# Designing a minibinder against a Lentzea cupin domain-containing protein

This site on a cupin domain-containing protein from Lentzea offers exposed strand edges, with small hydrophobic patches among charged side chains. A binder must replace the hydrogen bonds those edges make with water while accommodating the mixed surface around them. All structures and outcomes here are computed, not measured.

Target sequence: MRGDVVVSPTGEEIVLVDVGQRVLYDDPVIRVWEVQLEPGETHPWHLHHNPYVVLSIDGSEGRMDWLDGREPRFISEHRGGSVYRPVSPVHRLTNIGTSFYRNRLVELKDLGEHLPEPLDVRADDVSVRTVFDTTLDLEGPHVLAALDVEDVRLHPGGSFEFDGEWFVVELAYLFR

Starting binder, 63 residues: REPYYKQNVSYDDLNGTYHARLRLYKGGKVYEVSASSSSSSSSSSSLIEALKDEFRERGLLPR

The binder's first strand pairs with the target backbone at V128 and Y84, while its second strand reaches target V83, D124 and S127. Each round edits the reference, the best binder so far, and edits carry forward only when the round improves on it.

## Round 1: Y11→F, G16→Q, R21→G

Together, these edits are predicted to bind worse than the reference. Binder F11 keeps the backbone pairing with target Y84, but G21 loses arginine's hydrogen bond to the target D124 backbone, as does binder N8. That loss is a plausible cause, though no edit is isolated.

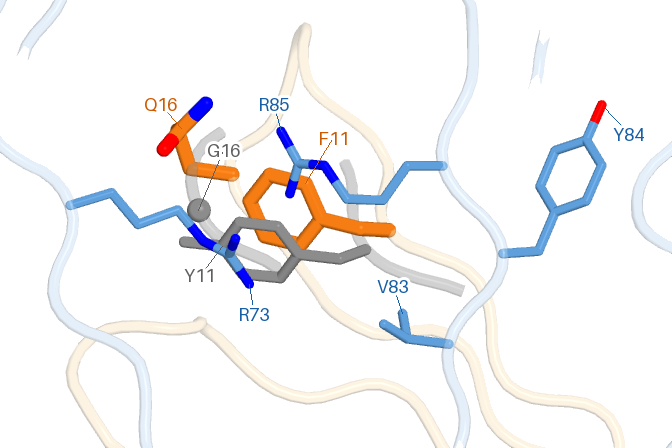
Y11→F and G16→Q near target R73, V83, Y84 and R85, with old side chains gray, new ones orange and target residues blue. These views use one predicted model apiece and draw its polar contacts as dashes; the text follows the consensus of the predictions, so the two can differ.

## Round 2: Y11→T

For predicted binding, Y11→T is beneficial. Threonine keeps the contacts with target Y84 and R85, adds packing against R73 and V83, and hydrogen-bonds to R73. Binder D13 also gains a salt bridge to R73. A short, β-branched side chain suits a strand and may fit this surface more closely than a ring. This variant becomes the reference.

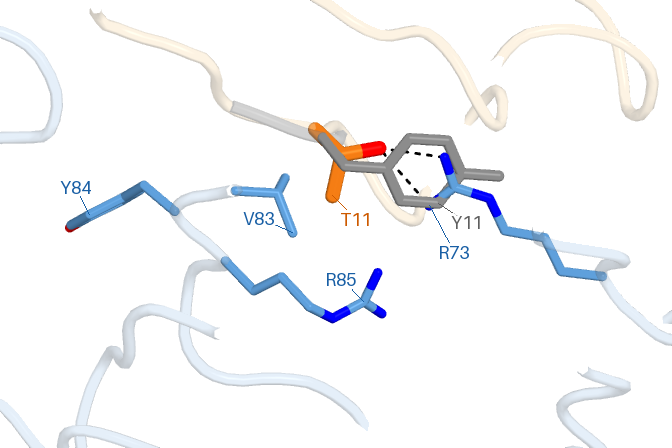
Y11→T beside target R73, V83, Y84 and R85.

## Round 3: S34→E

The model suggests that S34→E leaves affinity about where it was. Neither side chain at this third-strand position makes lasting contact with the target, which probably explains the indifference. S34 stays.

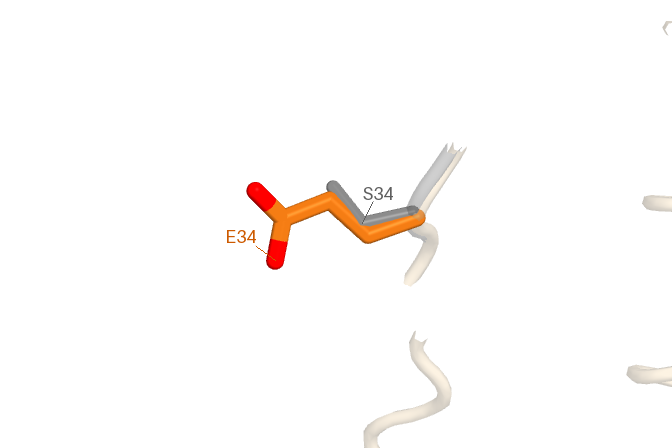
S34→E, with no target residue close enough to draw.

## Round 4: Q7→S, T11→Y, S34→E

With these edits, predicted affinity falls far below the reference. Binder S7 still pairs with target V128 but gives up glutamine's packing there and its hydrogen bond to S82. Binder Y11 loses target V83, and binder R23 loses target S127. Undoing the helpful threonine probably contributes, though the cost cannot be apportioned.

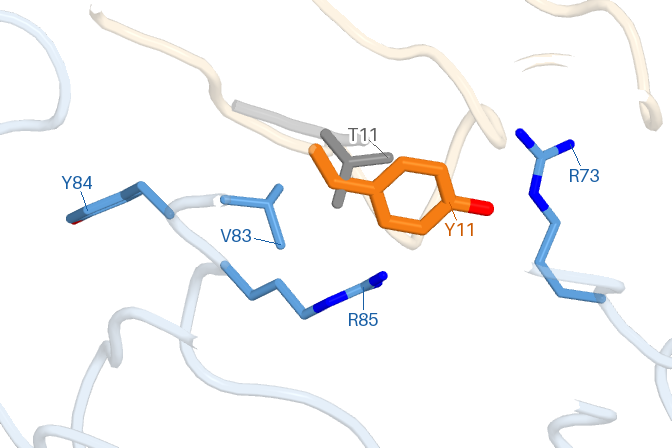
T11→Y beside target R73, V83, Y84 and R85.

## Round 5: E2→S, Q7→E, N8→S

Engineered into the reference, these edits greatly loosen predicted binding, and the binder cannot be placed reliably. Binder E2 has no stable contact to lose, whereas Q7 bonds to target S82 and V128, and N8 to D124, V126 and S127. The two strand edits are therefore the likelier causes.

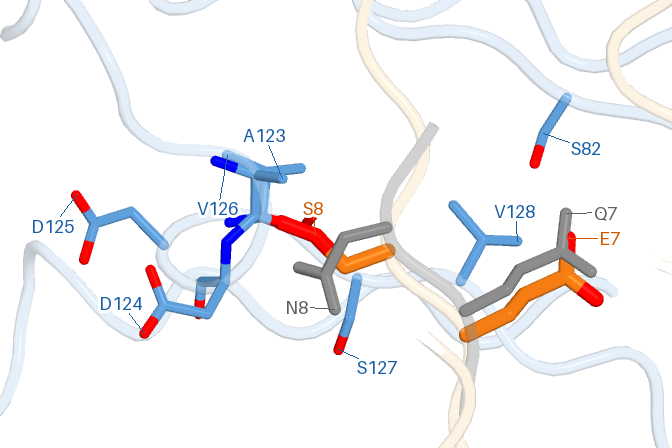
N8→S and Q7→E near target S82 and the stretch from A123 to V128.

## Round 6: K6→I, R23→M, S40→D

This combination is computed to be far worse than the reference, with no dependable binding geometry. Isoleucine cannot reproduce binder K6's salt bridge to target E170, and methionine is a poor substitute for R23's hydrogen bond to target S127. Binder S40 only grazes target F74. Lost polar contacts are a reasonable but unproven explanation.

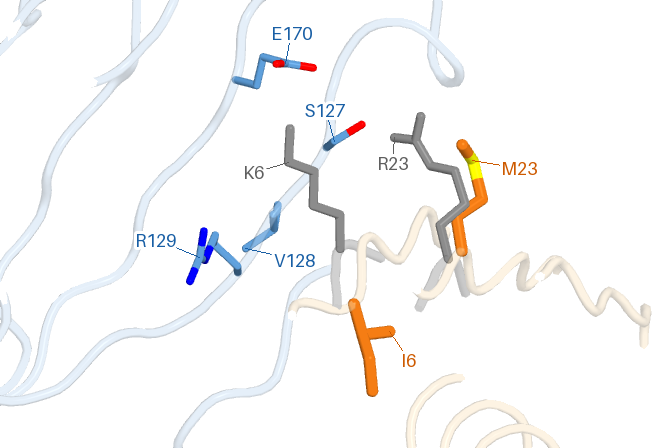
K6→I and R23→M laid onto the reference pose, near target S127, R129 and E170.

## Round 7: G16→M

As far as modelled binding goes, G16→M is roughly neutral. Glycine, in the second strand, only brushes target R73. Methionine lies against target E71 and R73, but binder T11 stops packing against R73, so one contact may simply replace another. G16 stays.

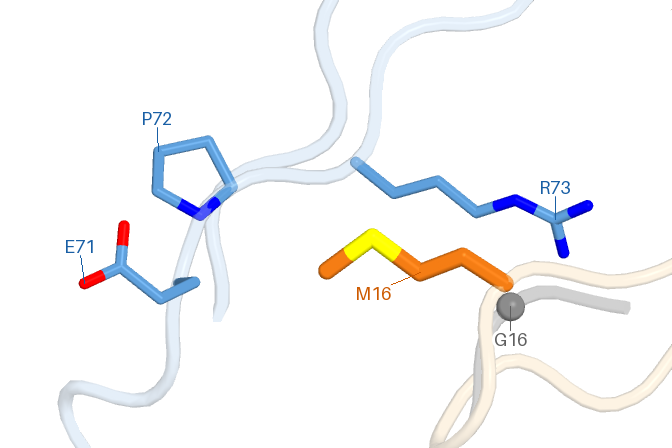
G16→M beside target E71, P72 and R73.

## Round 8: Y18→R

The model suggests that Y18→R leaves affinity far lower than before. In the reference, this second-strand tyrosine rests on target V83, whereas the variant has no reliable placement. Arginine probably covers the valine poorly and may be repelled by nearby target R73.

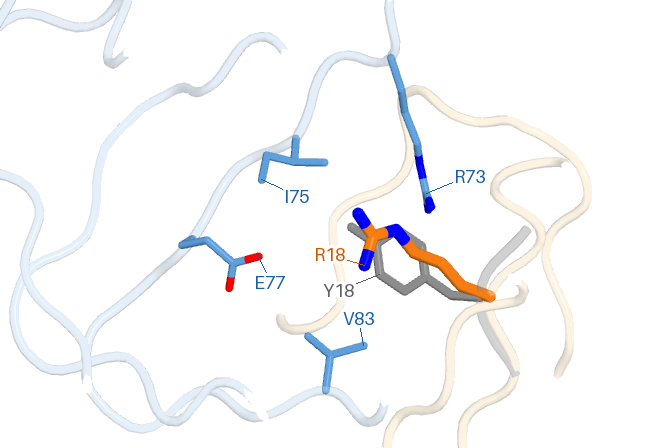
Y18→R laid onto the reference pose, near target R73, I75, E77 and V83.

## Round 9: K6→W

With K6→W, predicted affinity drops sharply. Tryptophan still lies against target S127, but the salt bridge to E170 disappears, and binder N8 loses its hold on target S127 and D124. New bonds from binder N8 to target A123 and from binder R21 to target D124 apparently cannot compensate. Both lost charge and added bulk may matter.

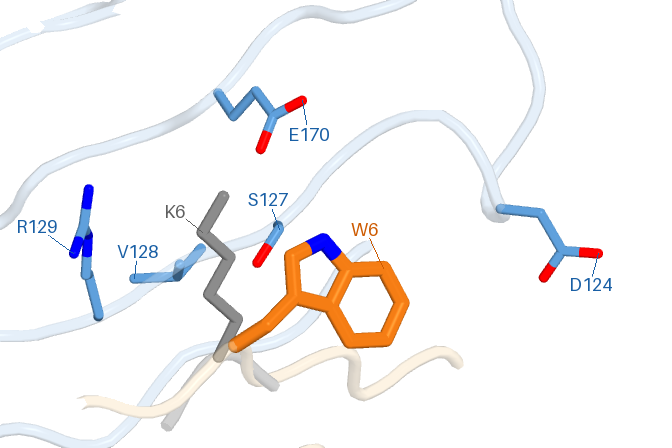
K6→W near target D124, S127, R129 and E170.

## Round 10: R21→A

Introducing R21→A is predicted to loosen binding severely, and no trustworthy complex emerges. Alanine cannot supply arginine's hydrogen bond to the target D124 backbone. This single edit suggests that the long, positive side chain anchors the binder's second strand.

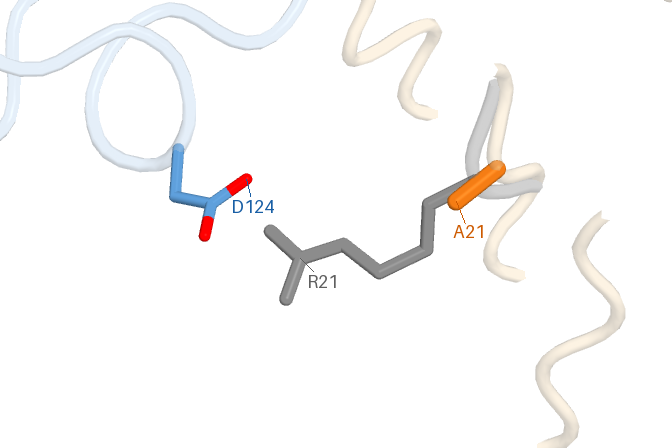
R21→A laid onto the reference pose, opposite target D124.

## Round 11: S44→T

S44→T is about equivalent to the reference in predicted binding. Serine, in the binder's helix, hydrogen-bonds to the target S82 backbone, while threonine only skims target S76 and H78. That bond appears dispensable, but the edit brings no gain and is dropped.

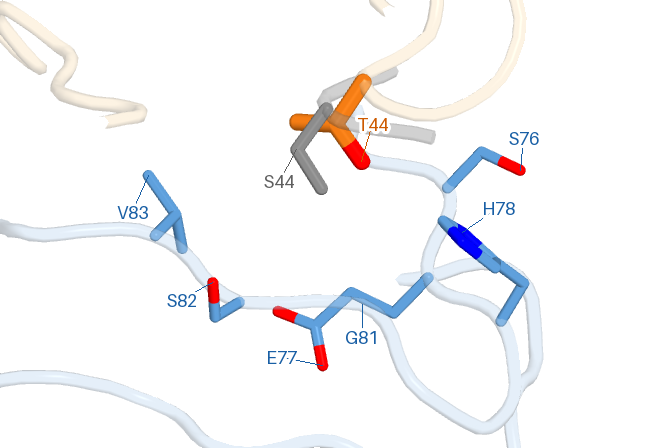
S44→T near target S76, H78 and S82.

## Round 12: G16→D, Y18→Q, S40→F

For predicted binding, this set is strongly detrimental. Binder D16 gains a salt bridge to target R73, but Q18 leaves target V83 and F40 makes only glancing contact. Binder S43 and S44 also lose target S76 and S82, respectively. Removing the Y18 ring is a likely contributor, consistent with round 8.

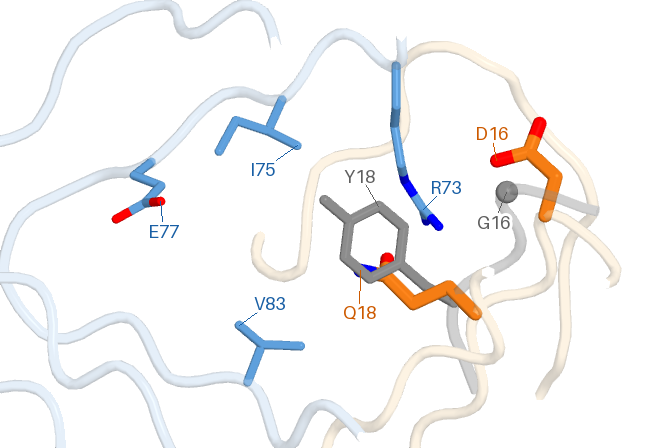
Y18→Q and G16→D near target R73, I75, E77 and V83.

## Round 13: Q7→S, R23→Y, S43→G

The model puts affinity far lower after these edits and finds no convincing bound arrangement. In the reference, binder Q7 bonds to target S82, R23 bonds to target S127, and S43 rests against target S76. All three side chains change at once, so the cause is unresolved.

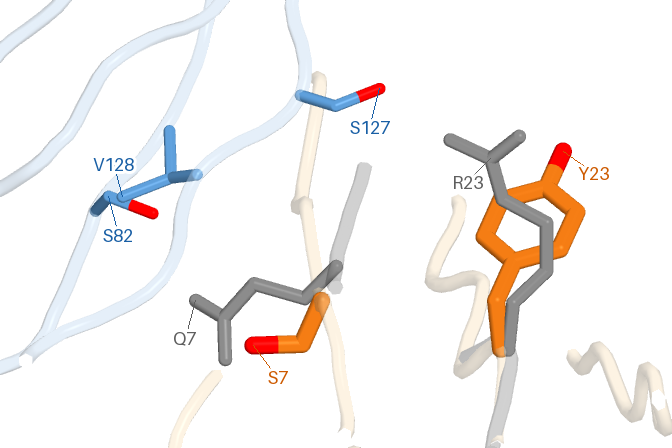
Q7→S and R23→Y laid onto the reference pose, near target S82, S127 and V128.

## Round 14: N8→D

With N8→D, computed affinity decreases. Aspartate keeps a hydrogen bond to target S127 but loses those to the D124 and V126 backbone, and binder R21 loses its D124 bond too. Asparagine's amide can donate hydrogen bonds to backbone carbonyls and a carboxylate cannot, which probably explains the decline.

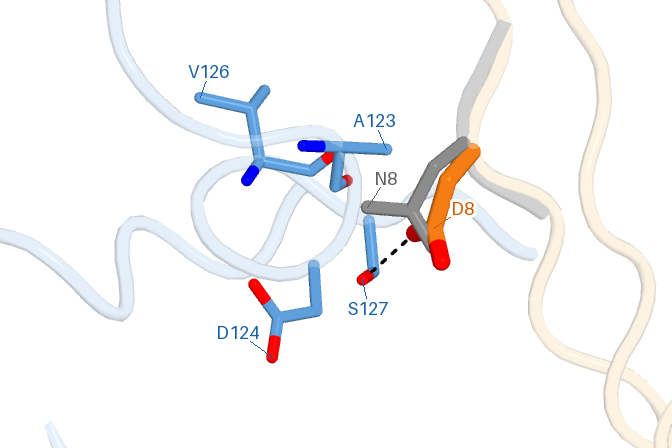
N8→D beside target A123, D124, V126 and S127.

## Round 15: R21→N

Built into the reference, R21→N is expected to loosen binding. Asparagine makes no lasting target contact, probably being too short to reach D124. Binder N8 also trades its bonds to target D124 and S127 for one to A123, suggesting that R21 helps organize its neighbor.

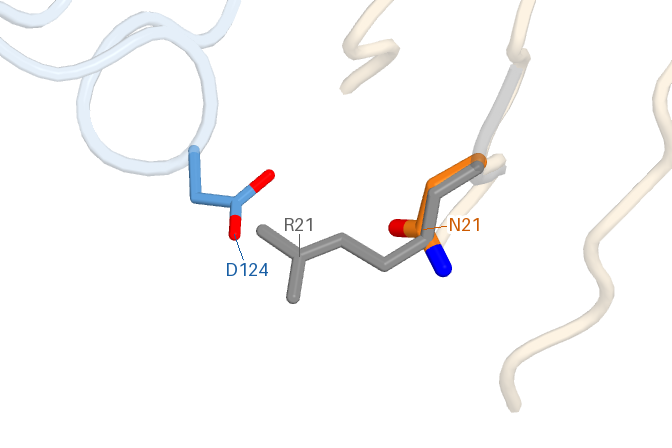
R21→N opposite target D124.

## Round 16: R1→S, Q7→S, S45→P

This variant is predicted to be far worse than the reference. Binder position 1 has no stable contact either way, S7 keeps the target V128 pairing but loses S82, and P45 still rests on target H78. Target S127 loses binder R23's hydrogen bond and N8's packing. Proline might disturb the helix, but no edit can be singled out.

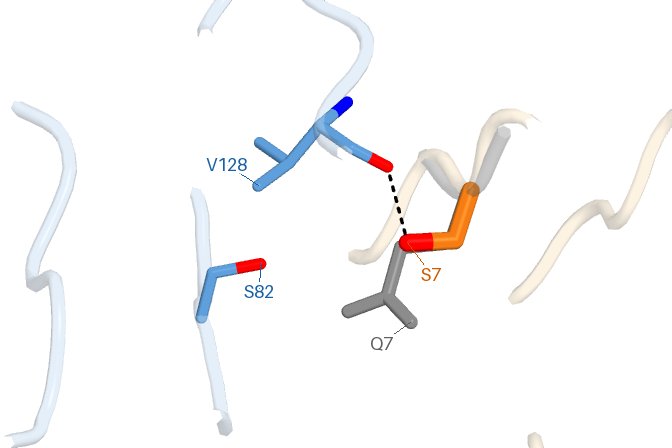
Q7→S beside target S82 and V128.

## Round 17: Y5→I, Q7→S, S45→H

For modelled binding, these edits together are beneficial. Binder I5 only brushes target V128 and R129, like the tyrosine it replaces. S7 bonds to the target V128 backbone but loses S82, and H45 touches target H78 more lightly than serine does.

These contacts hardly explain the gain, which may come from the loop before the helix. There, binder S41 gains a backbone hydrogen bond to target R73, and S42 packs against target I75 and pairs with S76, while binder S43 and S44 lose contacts. No edit earns the credit alone, and all three carry forward.

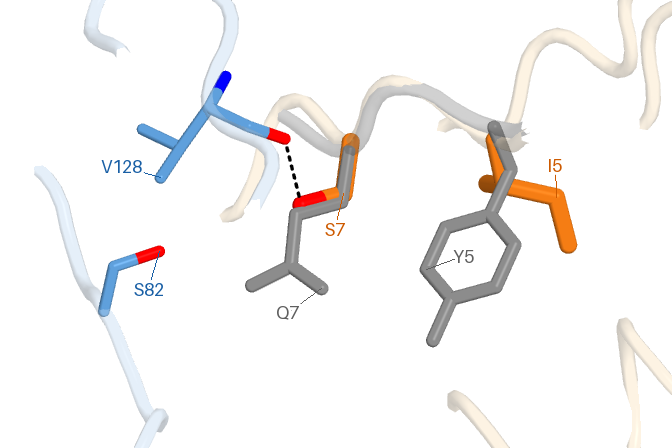
Q7→S and Y5→I near target S82 and V128.

## The resulting design: Y5→I, Q7→S, Y11→T, S45→H

The round 17 variant is the best overall, with a confidently modelled interface and better predicted binding than the start.

Final sequence: REPYIKSNVSTDDLNGTYHARLRLYKGGKVYEVSASSSSSSSSSHSLIEALKDEFRERGLLPR

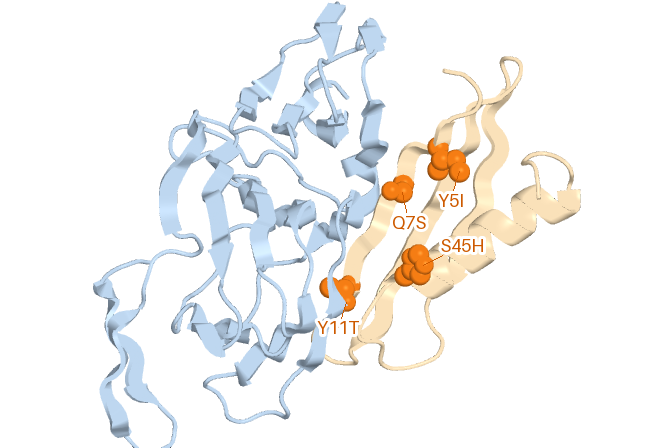
The final complex, with the target pale blue, the binder pale orange and side chains that differ from the start as orange spheres.

## What this target wants from a binder

The predictions favor a strand that pairs with target V128 through binder position 7, and with target Y84 through positions 9 and 11. They favor a slender positive side chain at 6 for target E170, a hydrogen-bond-donating amide at 8 for the D124 and V126 backbone, and compact threonine at 11 against R73, V83 and R85. Acidic binder D13 complements those two target arginines.

On the second strand, they favor tyrosine at 18 over target V83 and arginine at 21 reaching D124. Binder R23 seems worth keeping, although it is never edited alone. Serine at 7 appears in both the best design and much poorer ones, so its value on its own is unknown. The single edits tried at 16, 34 and 44 make little difference.

The changes to avoid, by these predictions, are a bulky neutral residue at 6, an acid at 8, a flexible polar or charged replacement for the ring at 18, and a shortened side chain at 21.